The target is a Radical SAM core domain-containing protein from Bacillota, or possibly one domain of it.

Target sequence: MNIARILYPVKVLGPGNRIGIWVCGCPRRCRGCSNPELWEQRPKYEITVQELKDVIGSIVSTHKVDGFTISGGEPMAQSQALAELIKYLKTVSADILVYTGYRYEALYKQKSDYIDDILSSVAVLIDGQYIEELNTNIVLRGSENQNIVILNSEYKANYENYLETVHNQIQNFTTADGVVSVGIHHRGFSKALLTRIMDSGEV

Starting minibinder, 79 residues: MLEIELPPDDPKVQELLELFKEEAERTGSLQLSKEDAENAIVIDFDPDNGITERSAVDSDLLEVPSTTTSSKFTFYVEI

Modelled complex:
């Protein structure tokens, strides 16, 4: 399975203290990206699902974990490994939120056993491609076209309350080697970053 | 998902840090409790360095550490 990063505690992408898991690799390009070459230059890291369980288990054994948020490139592009991982994650918490660029309807029409297992196991799916022009800072979604699909009715009241009471916030993880900025950023933020690094006028 | 990698001494590092600070001010930065900040975990999966667990500090100290030994300073924008 190709993974970019694990973060804990993530509090800005769903309720409670969550383990955030970001996968590598996306078969799609997000609309509104001005520099797709930066996406393709990221090296991929391959980890076995068992090694990933061991990493997550270490966090769970020493910290409170209320749920999981799975995002990154395209989690559904690695459906076999993701289905196996989610089977383990459910033993910790059934509060599993997955972001996907696919539509929910398109996923179940694929007739994939692994995708069907994922859809029967996650609590919430946030579906649809990110569209820059539709970024209005809507809660828990990058853009207005994305839907929050409640797949486990036991979490419906919890997520409806979250959506009514929470505003988007940013969580910045600063390390010796960089910054990981997590959350729903305003329209134009990523473009402003890319424009700044491409500006040669001052040098 | 966006990744920007720069040398730590590149003047653009400070320019980008200011943009991240401006965005956190506009959107609202979630500050972790002292306990949550001390327990914060960042695990990177990098082909060059393998599985790397790093100490993290919360949002409002957007600075390059004076003790960095890395040849690179990397910005990630994640959802």
């Amino acid at each position: 399975m190709n993974i970019a990063r694990i973060l804990y505690p993530v509090k800005v992408l769903g309720p409670g203290n969550r383990i955030g898991i970001w996968v590598c690799g996306c078969p799609r390009r997000c609309r509104g990206c001005s520099n797709p070459e930066l996406w393709e230059q990221r090296p991929k890291y391959e980890i076995t699902v068992q090694e990933l369980k061991d990493v997550i288990g270490s966090i769970v054994s020493t910290h409170k974990v209320d749920g999981f948020t799975i995002s990154g490139g395209e989690p559904m592009a690695q459906s076999q490994a993701l289905a196996e991982l989610i089977k383990y994650l459910k033993t910790v918490s059934a509060d599993i939120l997955v972001y996907t660029g696919y539509r929910y309807e398109a996923l179940y029409k694929q007739k994939s056993d692994y995708i069907d297992d994922i859809l029967s196991s996650v609590a919430v799916l946030i579906d649809g491609q990110y569209i820059e022009e539709l970024n209005t800072n809507i809660v828990l979604r990058g853009s207005e076209n994305q839907n929050i699909v409640i797949l486990n009715s036991e979490y419906k009241a919890n997520y409806e309350n979250y959506l009514e009471t929470v505003h988007n916030q940013i969580q910045n993880f600063t390390t010796a080697d960089g910054v990981v900025s997590v959350g729903i950023h305003h329209r134009g933020f990523s473009k402003a970053l890319l424009t700044r690094i491409m500006d040669s006028g001052e040098v | 998902m966006l990744e920007i990698e720069l040398p730590p001494d590149d003047p653009k590092v400070q320019e980008l840090l200011e943009l991240f600070k401006e965005e956190a001010e506009r959107t609202g930065s979630l500050q972790l409790s002292k306990e949550d900040a001390e327990n914060a975990i960042v695990i990177d999966f990098d082909p060059d360095n393998g599985i790397t667990e790093r100490s993290a500090v919360d949002s409002d100290l957007l600075e390059v550490p004076s003790t960095t030994t890395s040849s690179k300073f990397t910005f990630y924008v994640e959802i």

Nothing here was measured at the bench: all structures and outcomes come from computer prediction.

Q: With the starting design as the reference, what happens if the binder changes E to Y at position 3, L to N at position 16 and F to L at position 45?

A: Predicted affinity is far lower. In the binder's first strand, Y3 gives up a salt bridge to target R42 and meets N35 and L38 instead. In its first helix, L16 lay against target L193, R196 and I197, whereas polar N16 keeps only L193. In its second strand, F45 filled a site lined by target I3, A4, R5, I6, Y45 and I47, and the smaller leucine reaches only Y45 and I47. Lost hydrophobic contact is a likely cause, though no single edit can be blamed. The reference stays.

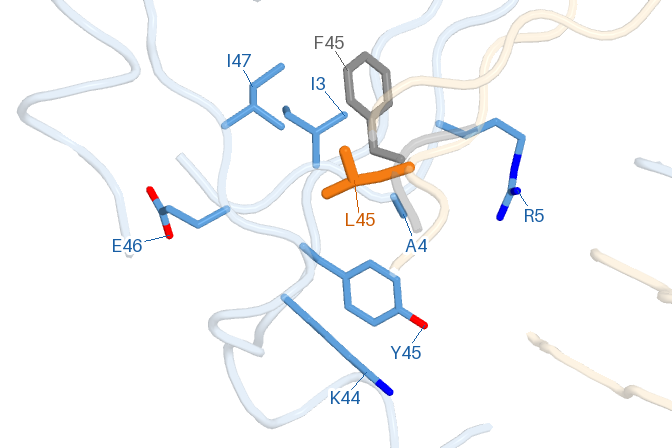
F to L at binder position 45 near target I3, Y45 and I47, with the old side chain gray, the new one orange and target residues blue. Dashes in these pictures mark polar contacts in a single prediction; the text goes by what most predictions agree on, which may be fewer bonds.

Q: What does L to M at binder position 32 do?

A: Predicted affinity hardly moves. This loop residue leaves target K11 for Q171 and F173, while binder G28 loses its backbone hydrogen bond to target I170. Flexible methionine seems to trade one modest contact for another, and the edit is not kept.

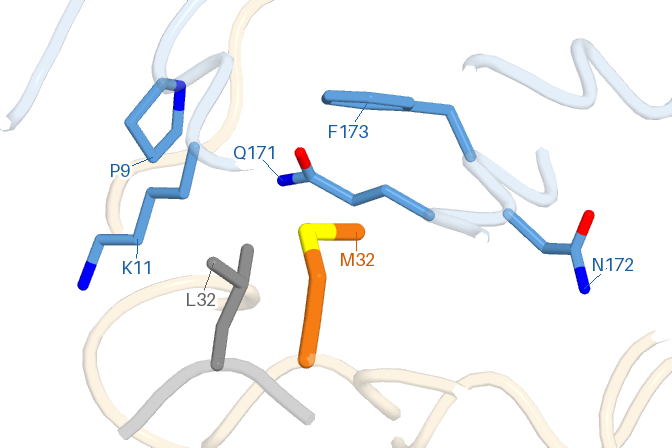
L to M at binder position 32, with target K11, Q171 and F173.

Q: How does a variant fare with I to V at position 41, L to K at position 61 and E to D at position 78?

A: No real change is expected. Binder V41, in the second strand, keeps its backbone pairing with target Y8 but no longer reaches H63. Loop position 61 has no lasting target contact as either residue. In the binder's fourth strand, the shorter D78 still forms a salt bridge with target R5 and backbone hydrogen bonds with S181 and G183. The reference is unchanged.

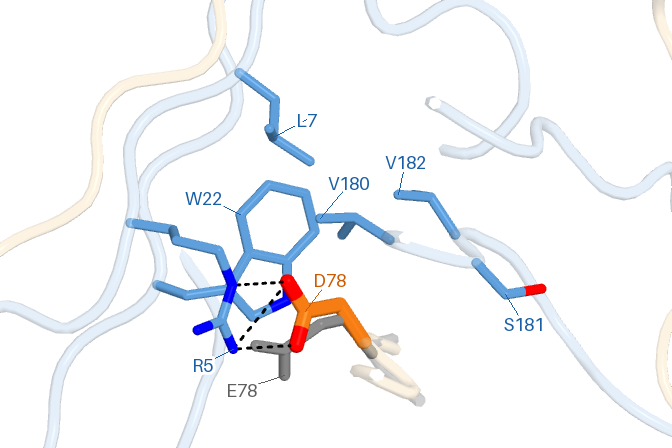
E to D at binder position 78, with target R5, W22 and S181.

Q: What about L to Y at position 30?

A: The prediction is about level with the reference, so the edit is dropped. In this binder loop, tyrosine retains the contacts with target K11, V12 and Q169 and the backbone bond to I170, but loses Q171. The larger ring apparently fits without adding anything.

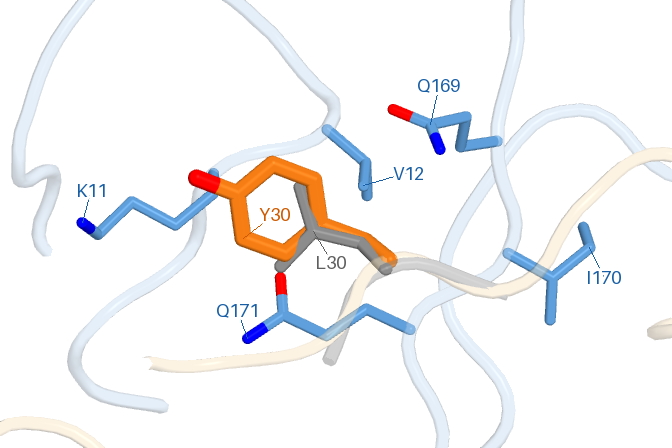
L to Y at binder position 30, with target K11, V12 and Q169.

Q: What follows from S to K at position 29?

A: It is expected neither to help nor to hurt. Both side chains merely graze target Q169 and I170 from the binder loop, so the new charge probably has no partner. Serine stays.

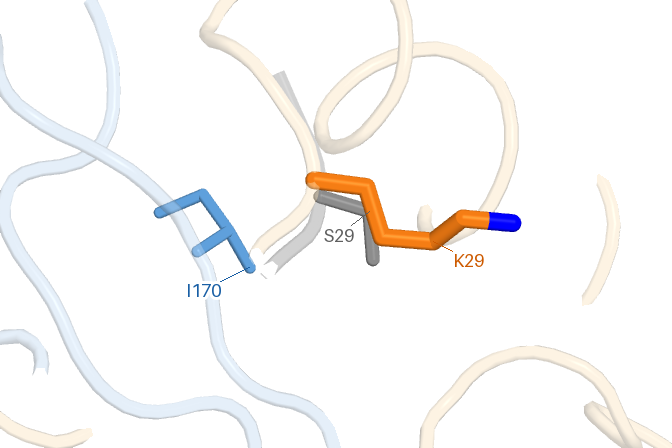
S to K at binder position 29, beside target I170.

Q: What is the effect of A to V at position 56?

A: This edit is expected to enhance affinity. The binder loop residue rests on target F173 before and after, so no new partner explains the gain. Valine's extra methyl groups may cover the aromatic ring more fully, or its branching may steady the loop. The variant with V56 becomes the reference.

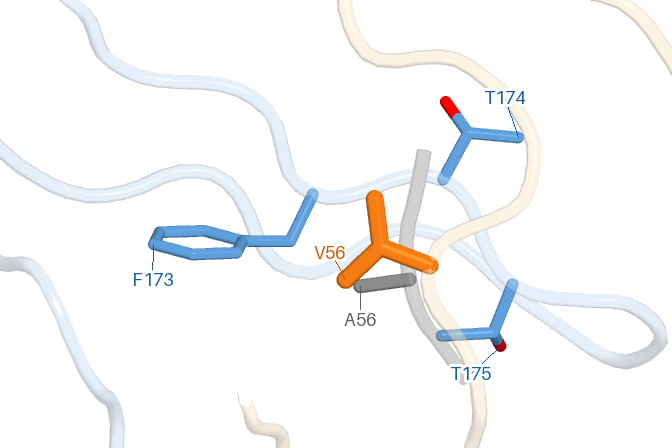
A to V at binder position 56, with target F173, T174 and T175.

Q: What comes of M to T at position 1, L to R at position 16 and I to S at position 79?

A: The result is a large predicted loss. At the binder's N-terminus, methionine lay against target W22 and G72, both of which the short threonine misses. Binder R16 still touches target L193 and I197 but loses R196, and brings a charge to a largely hydrophobic patch. At the C-terminus, S79 keeps the backbone bonds to target W22 and S71 but loses I184. Each edit replaces a nonpolar side chain with a polar one, which plausibly adds up. None is kept.

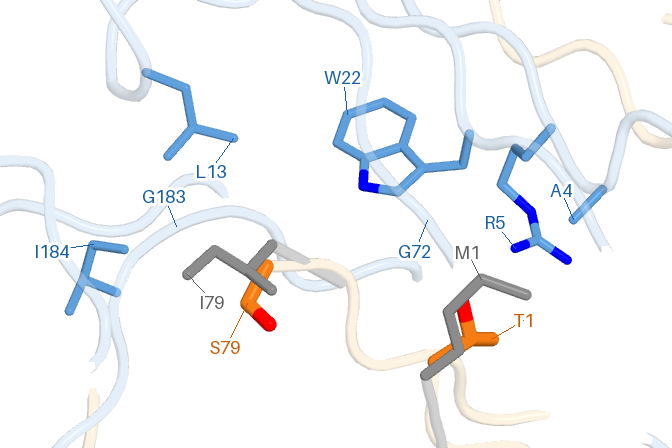
I to S at binder position 79 and M to T at position 1, with target W22, G72 and I184.

Q: Suppose the edits are E to D at position 3, D to E at position 36 and E to D at position 78?

A: Predicted affinity stays about the same. Binder D3 switches its salt bridge from target R42 to R5. In the binder's second helix, E36 holds on to target K11 but loses P9 and a hydrogen bond to N17. Binder D78 preserves the glutamate's contacts. Every acid still finds a basic partner, suggesting that charge matters more here than length. The reference stands.

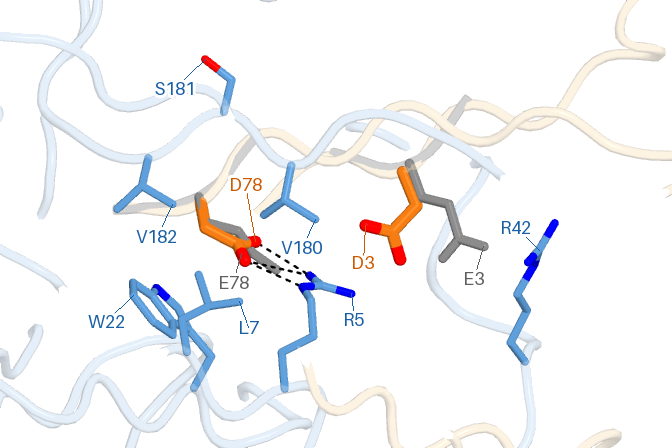
E to D at binder positions 78 and 3, with target R5, W22 and R42.

Q: How do F to W at position 20, I to M at position 43 and D to R at position 46 work together?

A: They are expected to hurt badly. In the binder's first helix, W20 keeps target S181, F189 and L193, adding V179 and a hydrogen bond to N172. Yet along that helix, binder K12 loses some contact with target I197, and E15 and L16 with target R196, as if the bulkier ring displaced it. In the second strand, binder M43 gains target V55, while binder R46 sits near target R42, where like charges should repel. Crowding or repulsion could be responsible, and the variant is set aside.

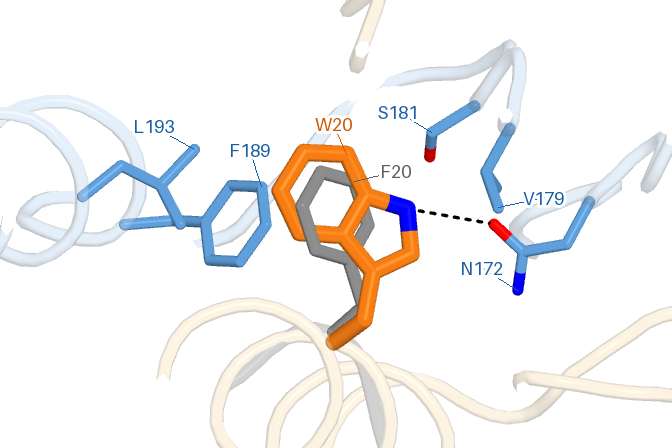
F to W at binder position 20, with target N172, F189 and L193.

Q: What happens with L to W at position 17, R to H at position 26 and L to F at position 32?

A: There is no clear predicted gain or loss. In the binder's first helix, W17 now reaches target T174 and V179, and H26 touches target H186 as arginine did. Binder F32 moves from target P9 to Q171 and F173. Meanwhile binder L62 loses target N172 and V179, so the new contacts may simply replace old ones. These edits are not carried forward.

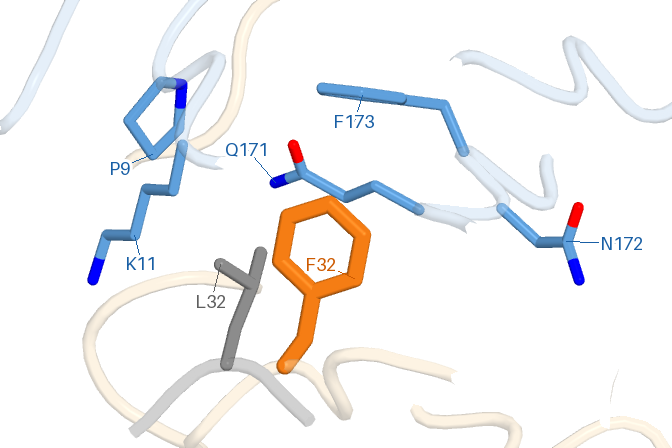
L to F at binder position 32, with target P9, Q171 and F173.

Q: And S to K at position 55?

A: Affinity is predicted to be essentially unchanged. Unlike its neighbor V56, this binder loop residue only brushes the target, near T174, T175 and A176. Lysine probably points into solvent, and the reference keeps serine.

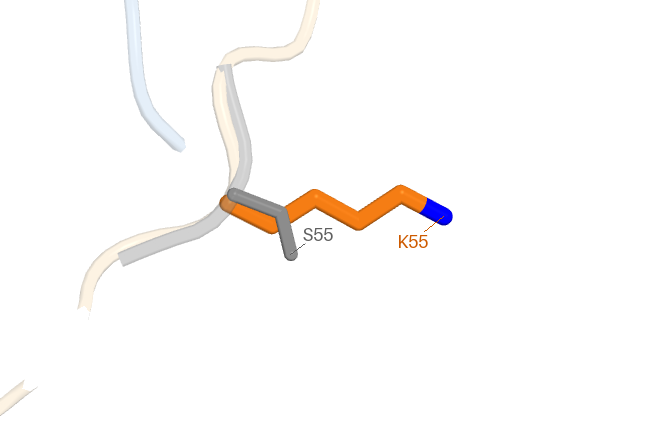
S to K at binder position 55, with no target residue close enough to be drawn.

Q: How does the binder respond to F to Y at position 20, L to R at position 32 and F to I at position 73?

A: Predicted affinity is lower. Binder Y20 keeps the phenylalanine's partners and adds target V179, but carries a hydroxyl into mostly nonpolar surroundings. Binder R32 leaves target P9 and finds no firm replacement. In the fourth strand, binder F73 spanned target D177, G178 and V179, while isoleucine touches only D177. Any of these could contribute, and the reference remains.

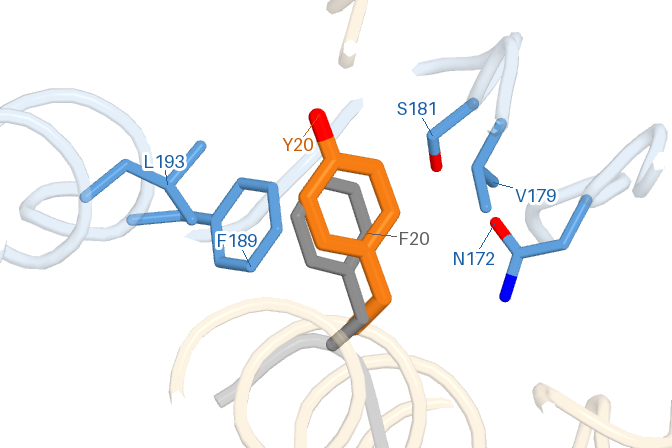
F to Y at binder position 20, with target V179, F189 and L193.

Q: What does T to S at position 68 do?

A: The expected effect is negligible. Either residue hydrogen-bonds from this binder loop to the backbone of target A176, so the hydroxyl appears sufficient without the methyl group. Threonine is retained.

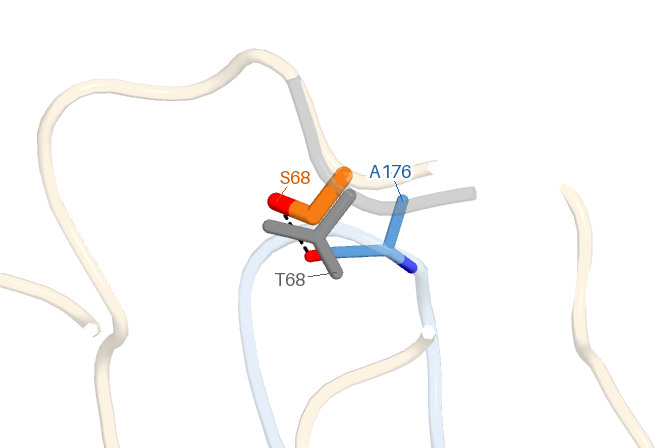
T to S at binder position 68, beside target A176.

Q: What about T to V at position 27?

A: Predicted affinity holds steady. At the end of the binder's first helix, valine keeps target N168, Q169 and I170 but cannot hydrogen-bond to H186 as threonine did. Binder E23 gains contact with target I170 and H186, perhaps compensating. The edit is not adopted here.

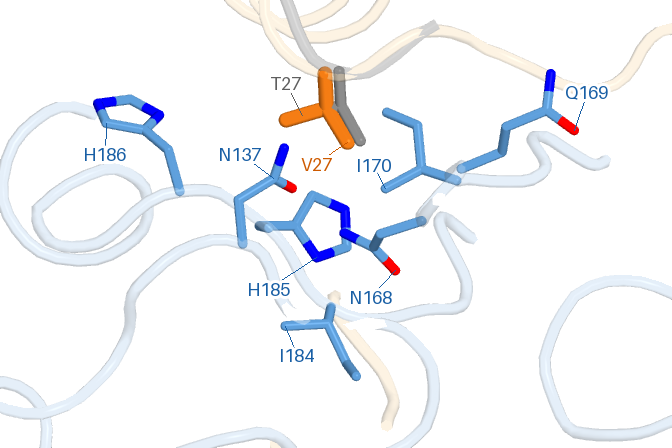
T to V at binder position 27, with target Q169, I170 and H186.

Q: What results from R to D at position 26, F to A at position 45 and F to Y at position 75?

A: This variant is expected to reduce affinity sharply. Binder D26 all but loses target H186, and Y75, in the fourth strand, loses target V179. Binder A45 keeps the backbone bond to target A4, but of the side chains that surrounded the phenylalanine it touches only Y45. Emptying that site is a plausible cause, although the edit is not isolated. The reference stays.

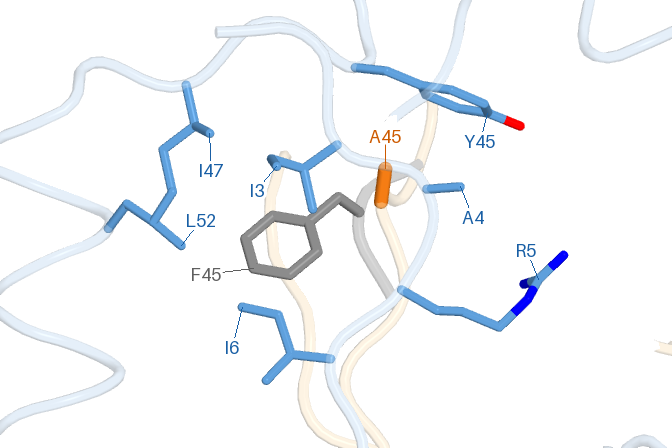
F to A at binder position 45, with target I3, I6, Y45 and I47.

Q: What if T to V at position 27 is combined with D to S at position 58 and E to D at position 78?

A: Together they give a predicted gain. Binder V27 trades target I170 and H186 for H185. Loop residue S58 pairs backbone to backbone with target T174, to which aspartate also had a hydrogen bond. Binder D78 keeps its salt bridge to target R5 and adds contact with V182. V27 was neutral alone and D78 appeared in neutral variants, so S58 or the combination may be responsible, but neither explanation is established. All three edits enter the new reference.

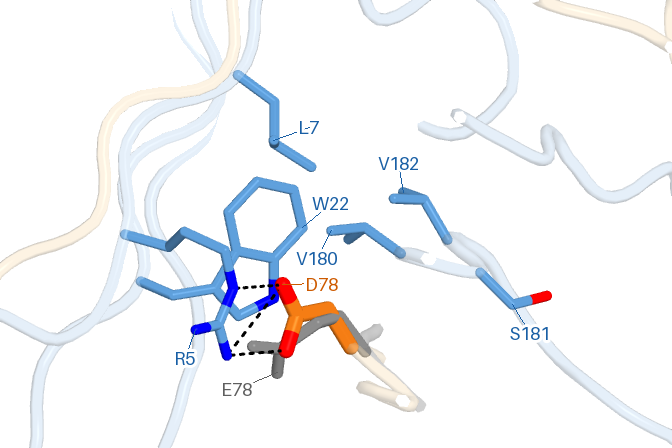
E to D at binder position 78, with target R5, W22 and V182.

Q: How do M to Q at position 1, L to Y at position 19 and S to L at position 58 compare?

A: They are expected to hurt. Binder Q1 keeps target G72 but loses A4 and W22, and nearby binder E3 loses its salt bridge to target R42. In the first helix, Y19 adds contact and a hydrogen bond with target F189, while binder L58 adds contact with target T174. A loosened N-terminus may outweigh these additions. The edits are discarded.

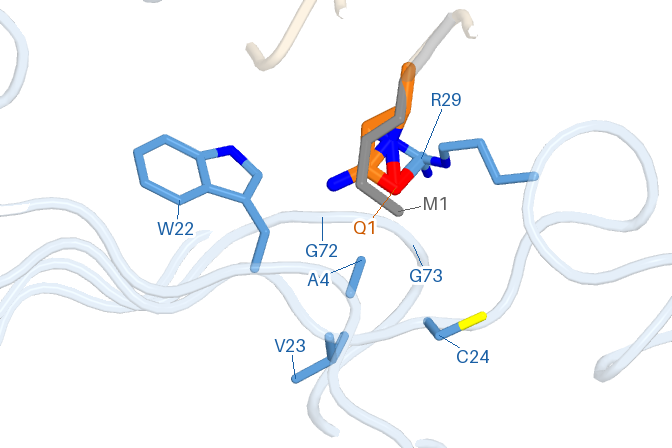
M to Q at binder position 1, with target A4, W22 and G72.

Q: What is the outcome of D to E at position 36, I to V at position 41 and Y to R at position 76?

A: Predicted affinity is comparable to that of the reference, which stays. Binder E36 again keeps target K11, and V41 keeps target Y8 and I59. In the fourth strand, R76 approaches the like charges of target R5 and R42, yet preserves contact with V180 and backbone pairing with V179 and S181. That pairing may matter more than the side chain.

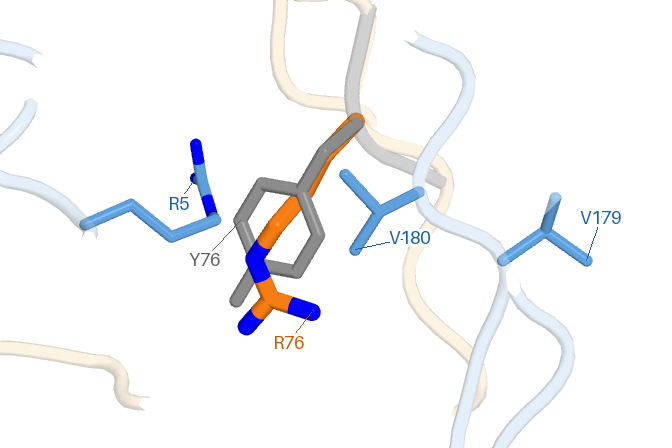
Y to R at binder position 76, with target R5, V179 and V180.

Q: Which design comes out best?

A: It carries T to V at position 27, A to V at position 56, D to S at position 58 and E to D at position 78. Its predicted affinity is higher than the starting design's, and its interface is modelled with confidence.

Final sequence: MLEIELPPDDPKVQELLELFKEEAERVGSLQLSKEDAENAIVIDFDPDNGITERSVVSSDLLEVPSTTTSSKFTFYVDI

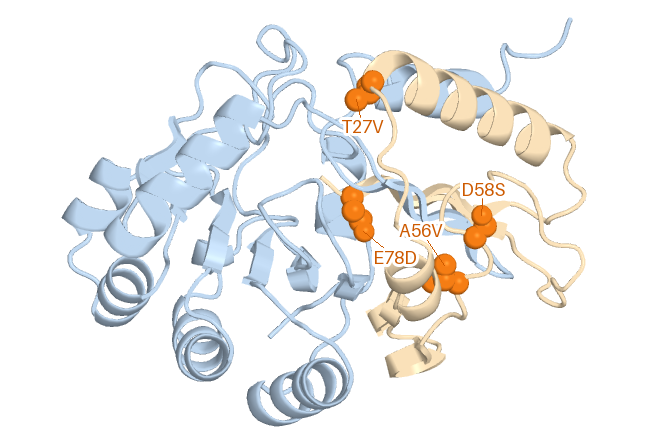
The whole final complex, with the target pale blue, the binder pale orange and side chains that differ from the start as orange spheres.

Q: What does this target want from a binder?

A: The predictions favor nonpolar side chains on a framework of backbone pairing, in which binder positions 41, 43 and 45 run along target Y8, I6 and A4, and positions 74, 76 and 78 along target D177 to G183. They favor binder F45 among target I3, I6, Y45 and I47, L16 and F20 against the target helix bearing F189, L193 and I197, and M1 against target W22. Every variant altering one of these four fared worse, though always with other edits present. Valine at binder position 56, against target F173, is the only predicted gain traced to one edit.

Acids at binder positions 3, 36 and 78 suit target R42, K11 and R5, and either length appears acceptable. Binder positions 29 and 55 tolerate lysine, and 68 accepts either small hydroxyl side chain. The predictions argue against shrinking position 45, making positions 1 or 16 polar, or enlarging position 20, and they show that extra contacts alone need not raise predicted affinity.